A glutamate on a helix, set beside strands rich in hydrophobic side chains, marked the binding site on the target, a phage protein from Alphaproteobacteria. The binder was a nanobody, numbered here sequentially along its chain and not by an antibody scheme. All structures and effects were computed, and none rests on a binding measurement.

Target sequence: MAKFRKKPVVIEAIKWTGEVTGLTNGGIPFETERLEYPSWMPPCSETLPTEAATIAAVEPGQVRRFIDILYIGTLEGTMAAMPGDWIIRGVKGEIYPCKPDIFDATYEAVT

Starting nanobody sequence: QVQLQESGGGLVQAGGSLRLSCAASGSIWRIISMGWYRQAPGKEREQVAGIFSSDYTIYADSVKGRFTISRDNDTVYLQMNSLKPEDTAVYYCAANAIPTSGLQLVHDYWGQGTQVTVSS

This is the structural model for those sequences.
Amino acid sequence: MAKFRKKPVVIEAIKWTGEVTGLTNGGIPFETERLEYPSWMPPCSETLPTEAATIAAVEPGQVRRFIDILYIGTLEGTMAAMPGDWIIRGVKGEIYPCKPDIFDATYEAVT
Amino acid sequence: QVQLQESGGGLVQAGGSLRLSCAASGSIWRIISMGWYRQAPGKEREQVAGIFSSDYTIYADSVKGRFTISRDNDTVYLQMNSLKPEDTAVYYCAANAIPTSGLQLVHDYWGQGTQVTVSS
Repeated sequence: MAKFRKKPVVIEAIKWTGEVTGLTNGGIPFETERLEYPSWMPPCSETLPTEAATIAAVEPGQVRRFIDILYIGTLEGTMAAMPGDWIIRGVKGEIYPCKPDIFDATYEAVT
Repeated sequence: QVQLQESGGGLVQAGGSLRLSCAASGSIWRIISMGWYRQAPGKEREQVAGIFSSDYTIYADSVKGRFTISRDNDTVYLQMNSLKPEDTAVYYCAANAIPTSGLQLVHDYWGQGTQVTVSS
């Protein structure tokens, strides 16, 4: 059986903090502005009133925030980042989340 | 798979209290959010309360100040005080989760429901 080694790549990533900094109309605590977003992150679409509506509306290549959760649309389905997860820009520009223990085990800073 | 089991429903007089519980089984899940929904006969299902990974809570206007959602690990509770006849409904627990071995959101998981009946 043949063995292979994955080619090394450099990726860009940001830690998702999920910090809530504002309220919507009606007093639901949502982030009302983007914080610490790199230019490669898609803009977060406007806040929707429910989590179910948010999940249903996210399309591949989009991100939508509800409270402290970032929902990420991909061609393989909807994914989610919890506070402390990393958001990775893949080599093809795709956006996806990564659990912090997996990130720490898999990636190191490039200086 | 996420399996949700509600308990704590029943018959209570107006002004009384009930505490609902919902246990999520399948310890291989990262629970993103949990919540309570209710459906009265002839009405659409509505969200009553939700709790998120950072313990942020949300409530429907009709229950604010009377209901309190809380969480202990993978169990969510709904404390219902000052119950009214219009609170009569089947109450459902719901969850959104990610498998510990995967990335894809699993959503629309519902319990079987527990009947709450508030008599005048």

In the starting model this glutamate, target Glu51, formed hydrogen bonds with binder Ser33 in CDR1 and Asn96 in CDR3. CDR2 covered target Phe66, Ile67 and Asp68, binder Arg30 formed a salt bridge with target Asp85, and the CDR3 backbone paired with that of target Thr78. This nanobody served as the initial working design, and each mutant was built on and compared with the working design of the time.

The mutant I32W/L105P weakened the modelled interaction and could not be placed reliably on the target. Binder Ile32 had rested against target Ile69 and Met82, while binder Leu105 had touched target Ile55 and Tyr71 and supplied the backbone bond to Thr78. Tryptophan may have been too bulky, and proline lacks a backbone amide hydrogen, but the two effects were not separated.

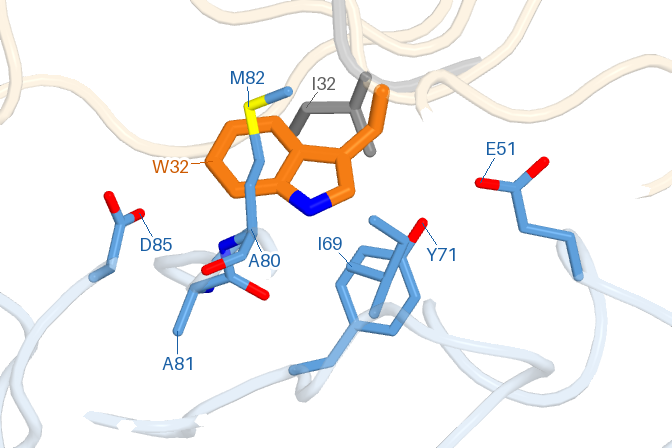
I32W is overlaid on the earlier pose near target Ile69, Tyr71 and Met82, with the old side chain gray, the new one orange and target residues blue. In every panel, a dashed line is a polar contact in that particular model; the text counts only contacts that most of the models share.

Combining F52K with I98P was computed to be highly unfavorable, and no dependable binding geometry emerged. Binder Phe52 in CDR2 had lain against target Glu51, Phe66 and Ile67, a largely nonpolar patch that plausibly suited a ring better than lysine. Binder Ile98 had only grazed target Ala80, although proline there could have distorted CDR3.

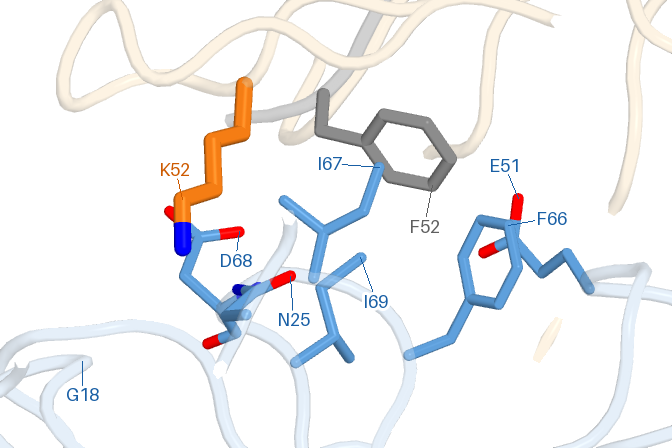
F52K is shown with target Glu51, Phe66 and Ile67.

With N96D and L103S, predicted affinity decreased sharply and the binder's position became uncertain. Aspartate would have put a negative charge beside target Glu51, the hydrogen-bond partner of binder Asn96, making repulsion a reasonable inference. The accompanying serine replaced a leucine that had leaned on target Met79.

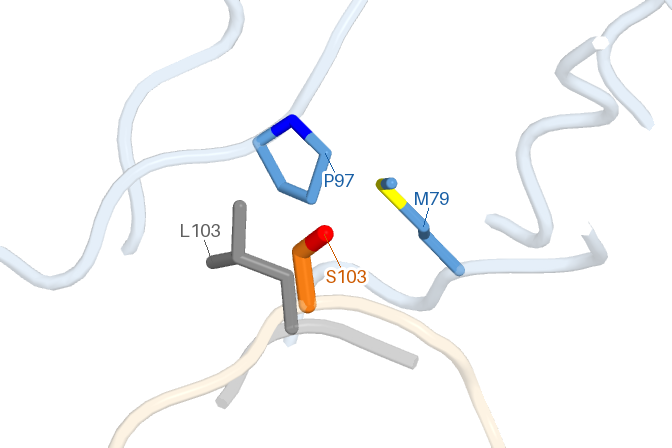
L103S is superimposed on the earlier pose beside target Met79 and Pro97.

The pair S54R and L103G strengthened the modelled interaction. Binder Ser54 had hydrogen-bonded to target Asp68, whereas the longer arginine reached the backbone of target Thr17 and lay against Pro83. Binder Gly103 kept little contact with target Met79, but binder Ile32 now met target Tyr71, and binder Gln104 met target Gly77. Either added reach in CDR2 or added freedom in CDR3 could have helped. Both mutations entered the working design.

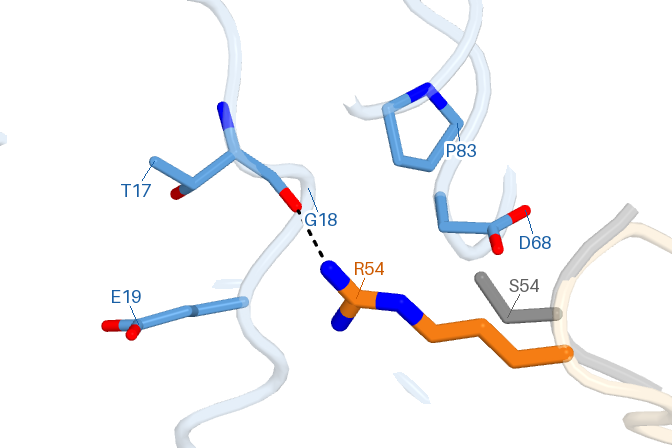
S54R is shown with target Thr17, Asp68 and Pro83.

Introducing S53Y and H107Y made the modelled interaction much weaker, leaving no well-defined complex. Binder Ser53 had hydrogen-bonded to target Asp68 and touched Pro83, in a space perhaps too narrow for tyrosine. Binder His107, toward the end of CDR3, had contacted Ile55 on the target helix.

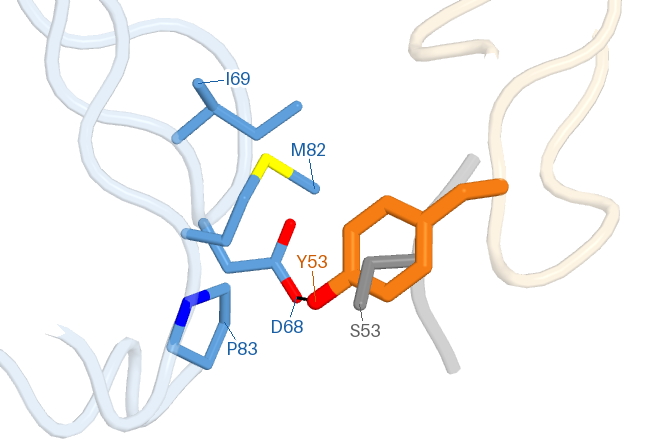
S53Y is shown among target Asp68, Ile69, Met82 and Pro83.

For F52Y with Q104R, predicted affinity increased. Binder Tyr52 retained the ring's contacts with target Glu51, Phe66 and Ile67. Binder Arg104 kept the glutamine's contact with target Gly77 and also lay along Glu76, hydrogen-bonding to its backbone; a positive side chain may have suited this acidic neighborhood. Elsewhere, binder Ser53 gained target Ile69, binder Ile32 lost target Tyr71, and binder Arg54 left target Thr17 and Pro83. Both mutations were carried forward.

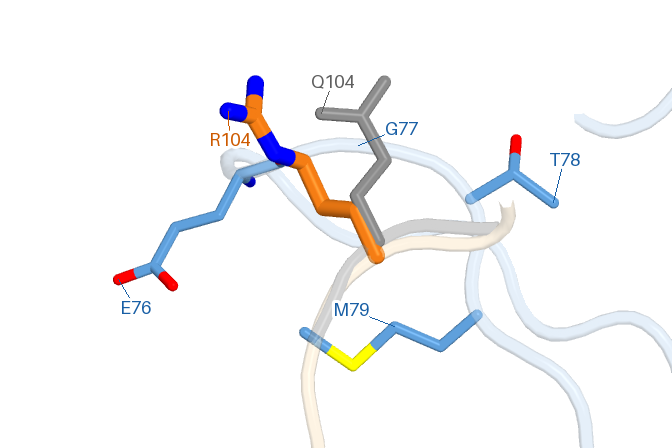
Q104R is shown beside target Glu76, Gly77, Thr78 and Met79.

I31W, together with the reversion Y52F, was computed to be strongly unfavorable. The local contacts did not explain this, since binder residue 31 still only brushed target Met82 and Phe52 had the same partners as tyrosine. The cost may have arisen indirectly. Binder Arg54 gave up a salt bridge with target Asp68 and returned to Thr17 and Pro83, while binder Ser53 and Ile98 lost target Ile69 and Met82, respectively.

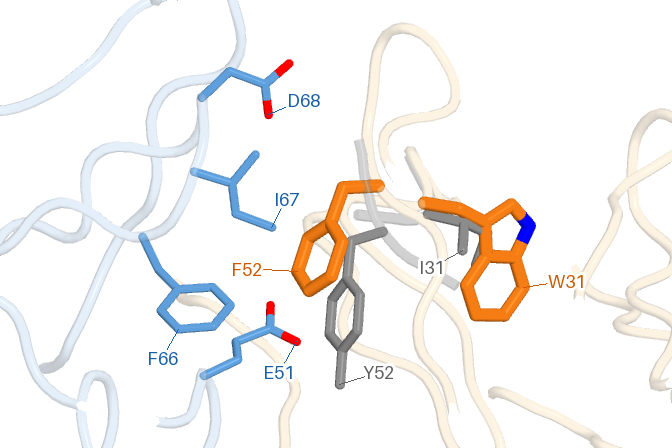
The Y52F/I31W mutant is shown near target Glu51, Phe66 and Ile67.

When I32G was paired with the reversion R104Q, the modelled interaction became far weaker and no trustworthy placement was found. Glycine removed the binder side chain that had covered target Ile69 and Met82, and may also have loosened CDR1. Glutamine replaced the arginine that had lain along target Glu76 and Gly77, so the loss could not be assigned to either mutation alone.

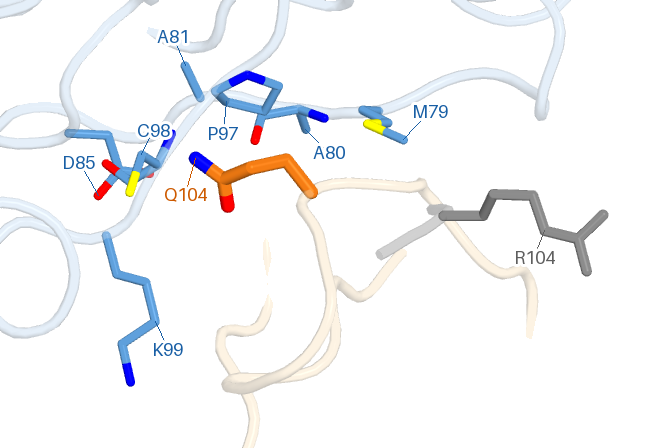
R104Q is overlaid on the earlier pose near target Ala80, Asp85 and Lys99.

The mutant R54Y/I58D lowered predicted affinity. Binder Tyr54 settled against target Met82 and Pro83, replacing the arginine's salt bridge to target Asp68 and its hydrogen bond to the Gly18 backbone. Binder Asp58 still touched target Ile28, but a carboxylate was probably a poorer partner for that hydrophobic side chain than isoleucine. Both mutations also made CDR2 more negative near an acidic part of the target.

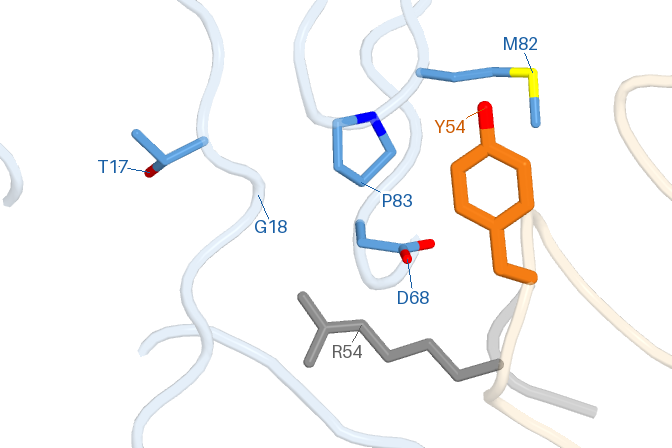
R54Y is shown with target Gly18, Asp68, Met82 and Pro83.

R54I with I98V was computed to be unfavorable. Binder Ile54 rested on target Asp68 and hydrogen-bonded to it through the binder backbone, but had no charge with which to form a salt bridge. Binder Val98, one carbon smaller than isoleucine, lost target Met82 and merely skimmed Ala80. Either loss could have accounted for the decline.

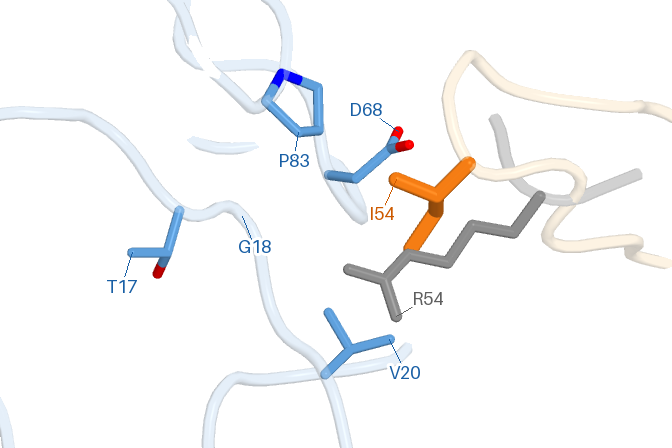
R54I is shown near target Gly18, Val20 and Asp68.

The combination of R104Y and H107Y left predicted affinity essentially unchanged. Binder Tyr104 lay on target Met79 instead of Glu76 and Gly77, and binder Tyr107 found no lasting partner where histidine had met target Ile55. New contacts, including binder Trp29 with target Lys99 and binder Ile32 with target Ala80, may have offset the hydrogen bonds lost by binder Arg54 and Thr100. Neither mutation was retained.

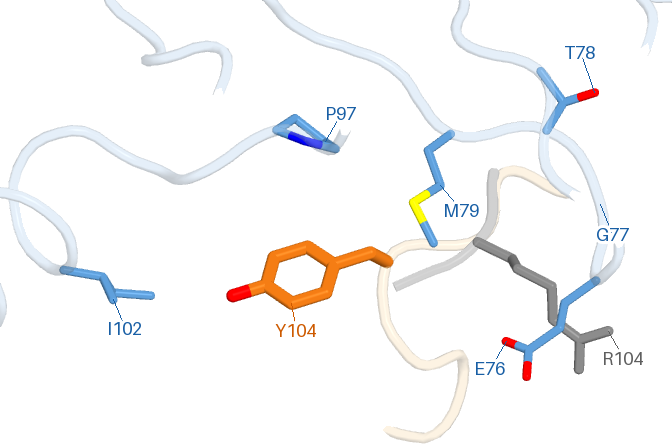
R104Y is shown beside target Glu76, Gly77 and Met79.

With R30P and L105I, the modelled interaction weakened markedly and the arrangement of the complex was left in doubt. Proline could not reproduce the salt bridge from binder Arg30 to target Asp85, and was unlikely to reach both Met82 and Lys99. Isoleucine preserved the hydrophobicity of binder position 105, but its branch close to the backbone might have disturbed the pairing with target Thr78.

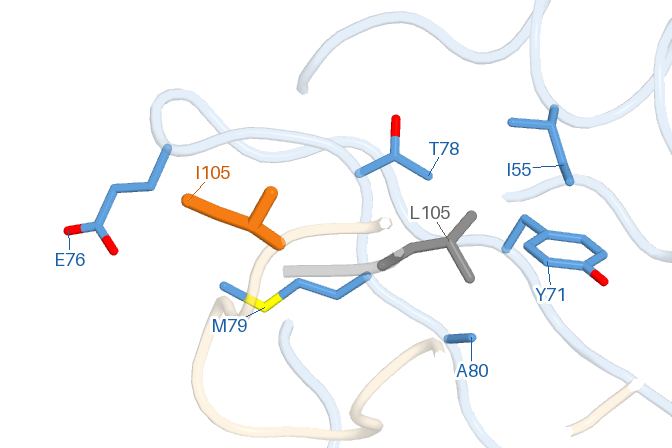
L105I is superimposed on the earlier pose near target Ile55, Tyr71 and Thr78.

R104Q combined with L105F was computed to be favorable, and CDR3 shifted its register on the target. Binder Val106 took over the contact with target Tyr71 and the backbone bond to Thr78 from binder Leu105. Binder Phe105 covered target Glu76, Gly77 and Met79, roughly where the arginine had been. Binder Gln104 now sat against target Pro97 and Cys98 and hydrogen-bonded to Asp85 and to the backbones of Ala80 and Lys99. Its amide, both a donor and an acceptor, plausibly suited this polar site, and the gains appeared to outweigh the separation of binder His107 from target Ile55. The two mutations joined the working design together.

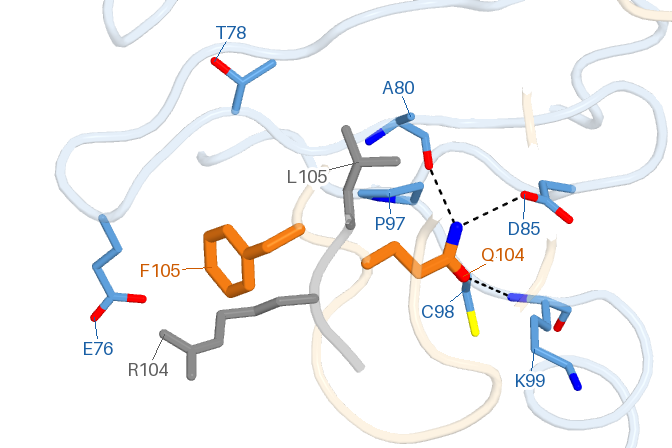
R104Q and L105F are shown with the old binder laid onto the new pose, near target Glu76, Ala80, Asp85 and Lys99.

The mutant Y52L/I98L caused a large drop in predicted affinity. Binder Leu52 kept target Phe66 and Ile67 but no longer reached Glu51, suggesting that a ring was needed to span the patch. Binder Leu98 touched target Ala80 in place of Met82. An additional hydrogen bond from binder Gln104 to the backbone of target Cys98 did not compensate.

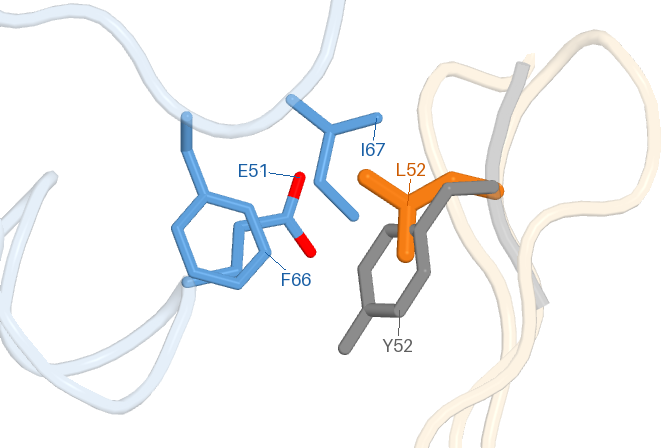
Y52L is shown with target Glu51, Phe66 and Ile67.

Two CDR1 mutations, I31L and I32A, made the modelled interaction weaker. Binder residue 31 remained at the fringe of target Met82. Binder Ala32 lost the isoleucine's contact with target Ile69 and made only glancing approaches to Glu51, Tyr71 and Met82, so an underfilled hydrophobic surface was the likelier cause.

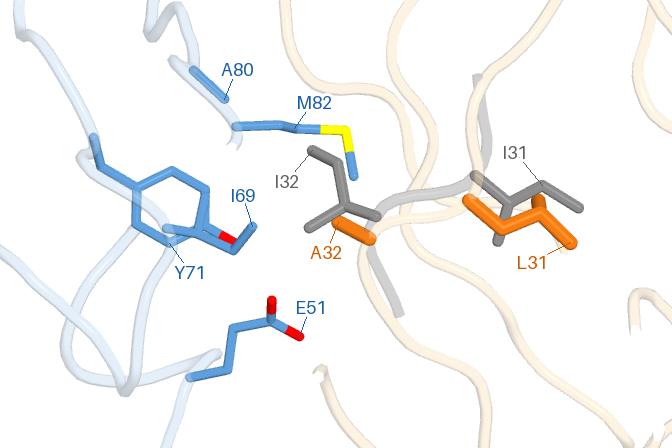
The I32A/I31L mutant is shown near target Ile69, Tyr71 and Met82.

For S53A with Y56L, predicted affinity decreased. Binder Ala53 touched target Pro83 but lacked the hydroxyl that had bonded to Asp68. Binder Leu56 held on to target Ile67 while losing Pro29, which tyrosine had also covered. Each smaller side chain gave up a CDR2 contact, and both may have contributed.

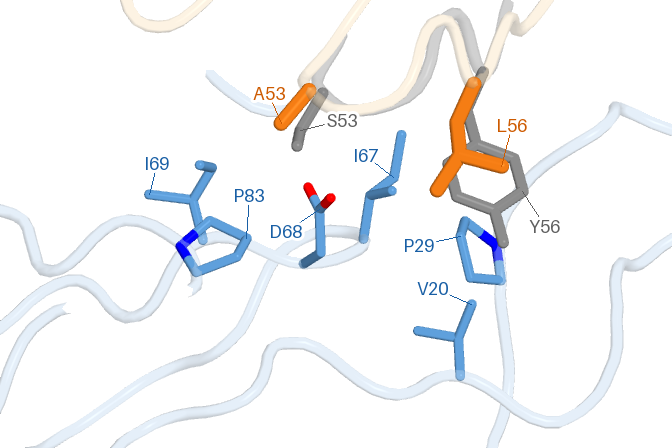
Y56L and S53A are shown with target Pro29, Ile67, Asp68 and Pro83.

T100I together with Q104R was computed to be very unfavorable. Binder Ile100 had no persistent target contact, whereas the threonine's backbone had bonded to target Lys99. Binder Arg104 made none of the glutamine's hydrogen bonds and only brushed target Thr78, Met79 and Pro97. Arginine had been accommodated next to binder Leu105, so its suitability apparently depended on the surrounding loop.

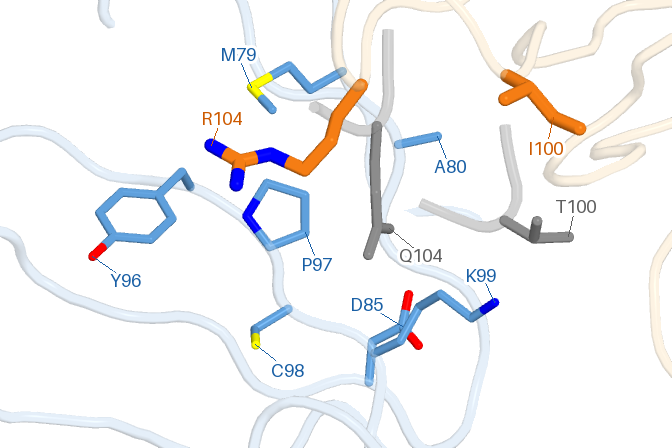
Q104R and T100I are shown near target Ala80, Asp85, Pro97 and Lys99.

Introducing S33A and F105Y greatly weakened the modelled interaction, and the binder had no reliable orientation. Alanine removed the hydrogen bond from binder Ser33 to target Glu51. Tyrosine added a hydroxyl to the ring that had covered target Glu76, Gly77 and Met79, where it may have lacked room or a partner.

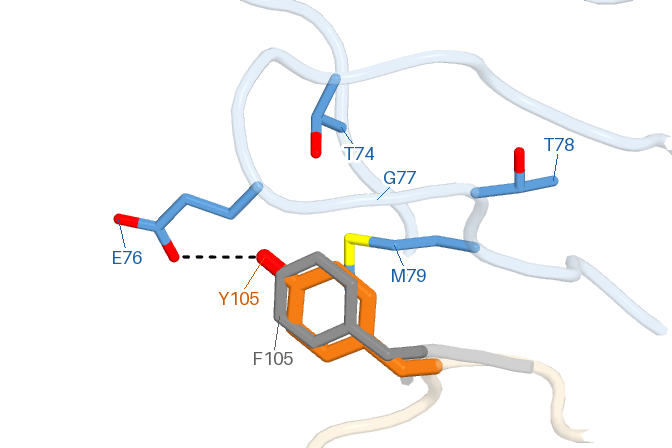
F105Y is shown beside target Thr74, Glu76, Gly77 and Met79.

The mutant R30K/Y52I reduced predicted affinity. Although still positive, binder Lys30 lost target Asp85 and Lys99 and scarcely reached Met82, suggesting that the length and shape of arginine mattered. Binder Ile52, like leucine, kept target Phe66 and Ile67 but not Glu51. New contacts, such as binder Lys64 with target Gly26, did not make up the difference.

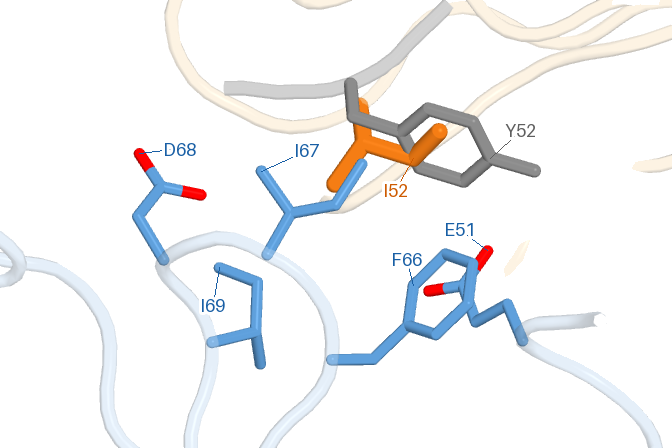
Y52I is shown with target Glu51, Phe66 and Ile67.

The best design overall was therefore the working design obtained with R104Q/L105F. It differed from the start by F52Y, S54R, L103G and L105F, with binder position 104 restored to glutamine. Its modelled interaction was far stronger than that of the starting nanobody, and its interface was predicted with confidence.

Final nanobody sequence: QVQLQESGGGLVQAGGSLRLSCAASGSIWRIISMGWYRQAPGKEREQVAGIYSRDYTIYADSVKGRFTISRDNDTVYLQMNSLKPEDTAVYYCAANAIPTSGGQFVHDYWGQGTQVTVSS

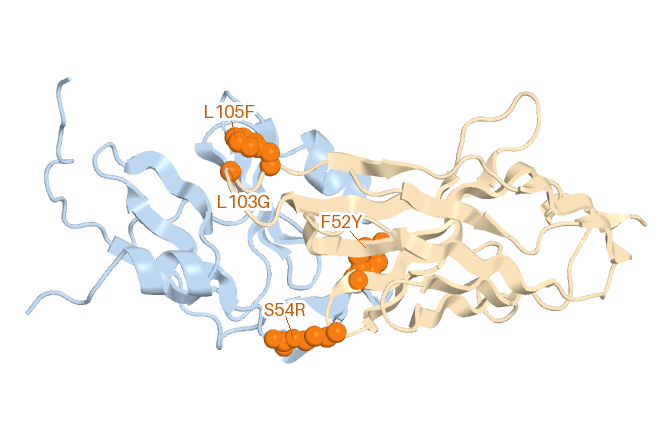
The final complex is shown with the target pale blue, the binder pale orange and the side chains that differ from the start as orange spheres.

Because mutations came in pairs, the preferences of single positions remained inferences. The predictions favored a binder that met each of three target acids with a suitable partner: Ser33 and Asn96 for target Glu51, Ser53 and Arg54 for target Asp68, and Arg30 and Gln104 for target Asp85. They also favored hydrophobic cover between these anchors, with binder Ile32 on target Ile69, binder Ile98 on target Met82, and binder Tyr52, Tyr56 and Ile58 around target Phe66 and Ile67. In CDR3, the preferred stretch combined Gly103, a hydrogen-bonding Gln104, an aromatic Phe105 and a Val106 backbone paired with target Thr78. The predictions disfavored mutants with a nonaromatic residue at binder position 52, a much smaller or larger one at 32, an acid at 58 or 96, or a proline in the contacting loops.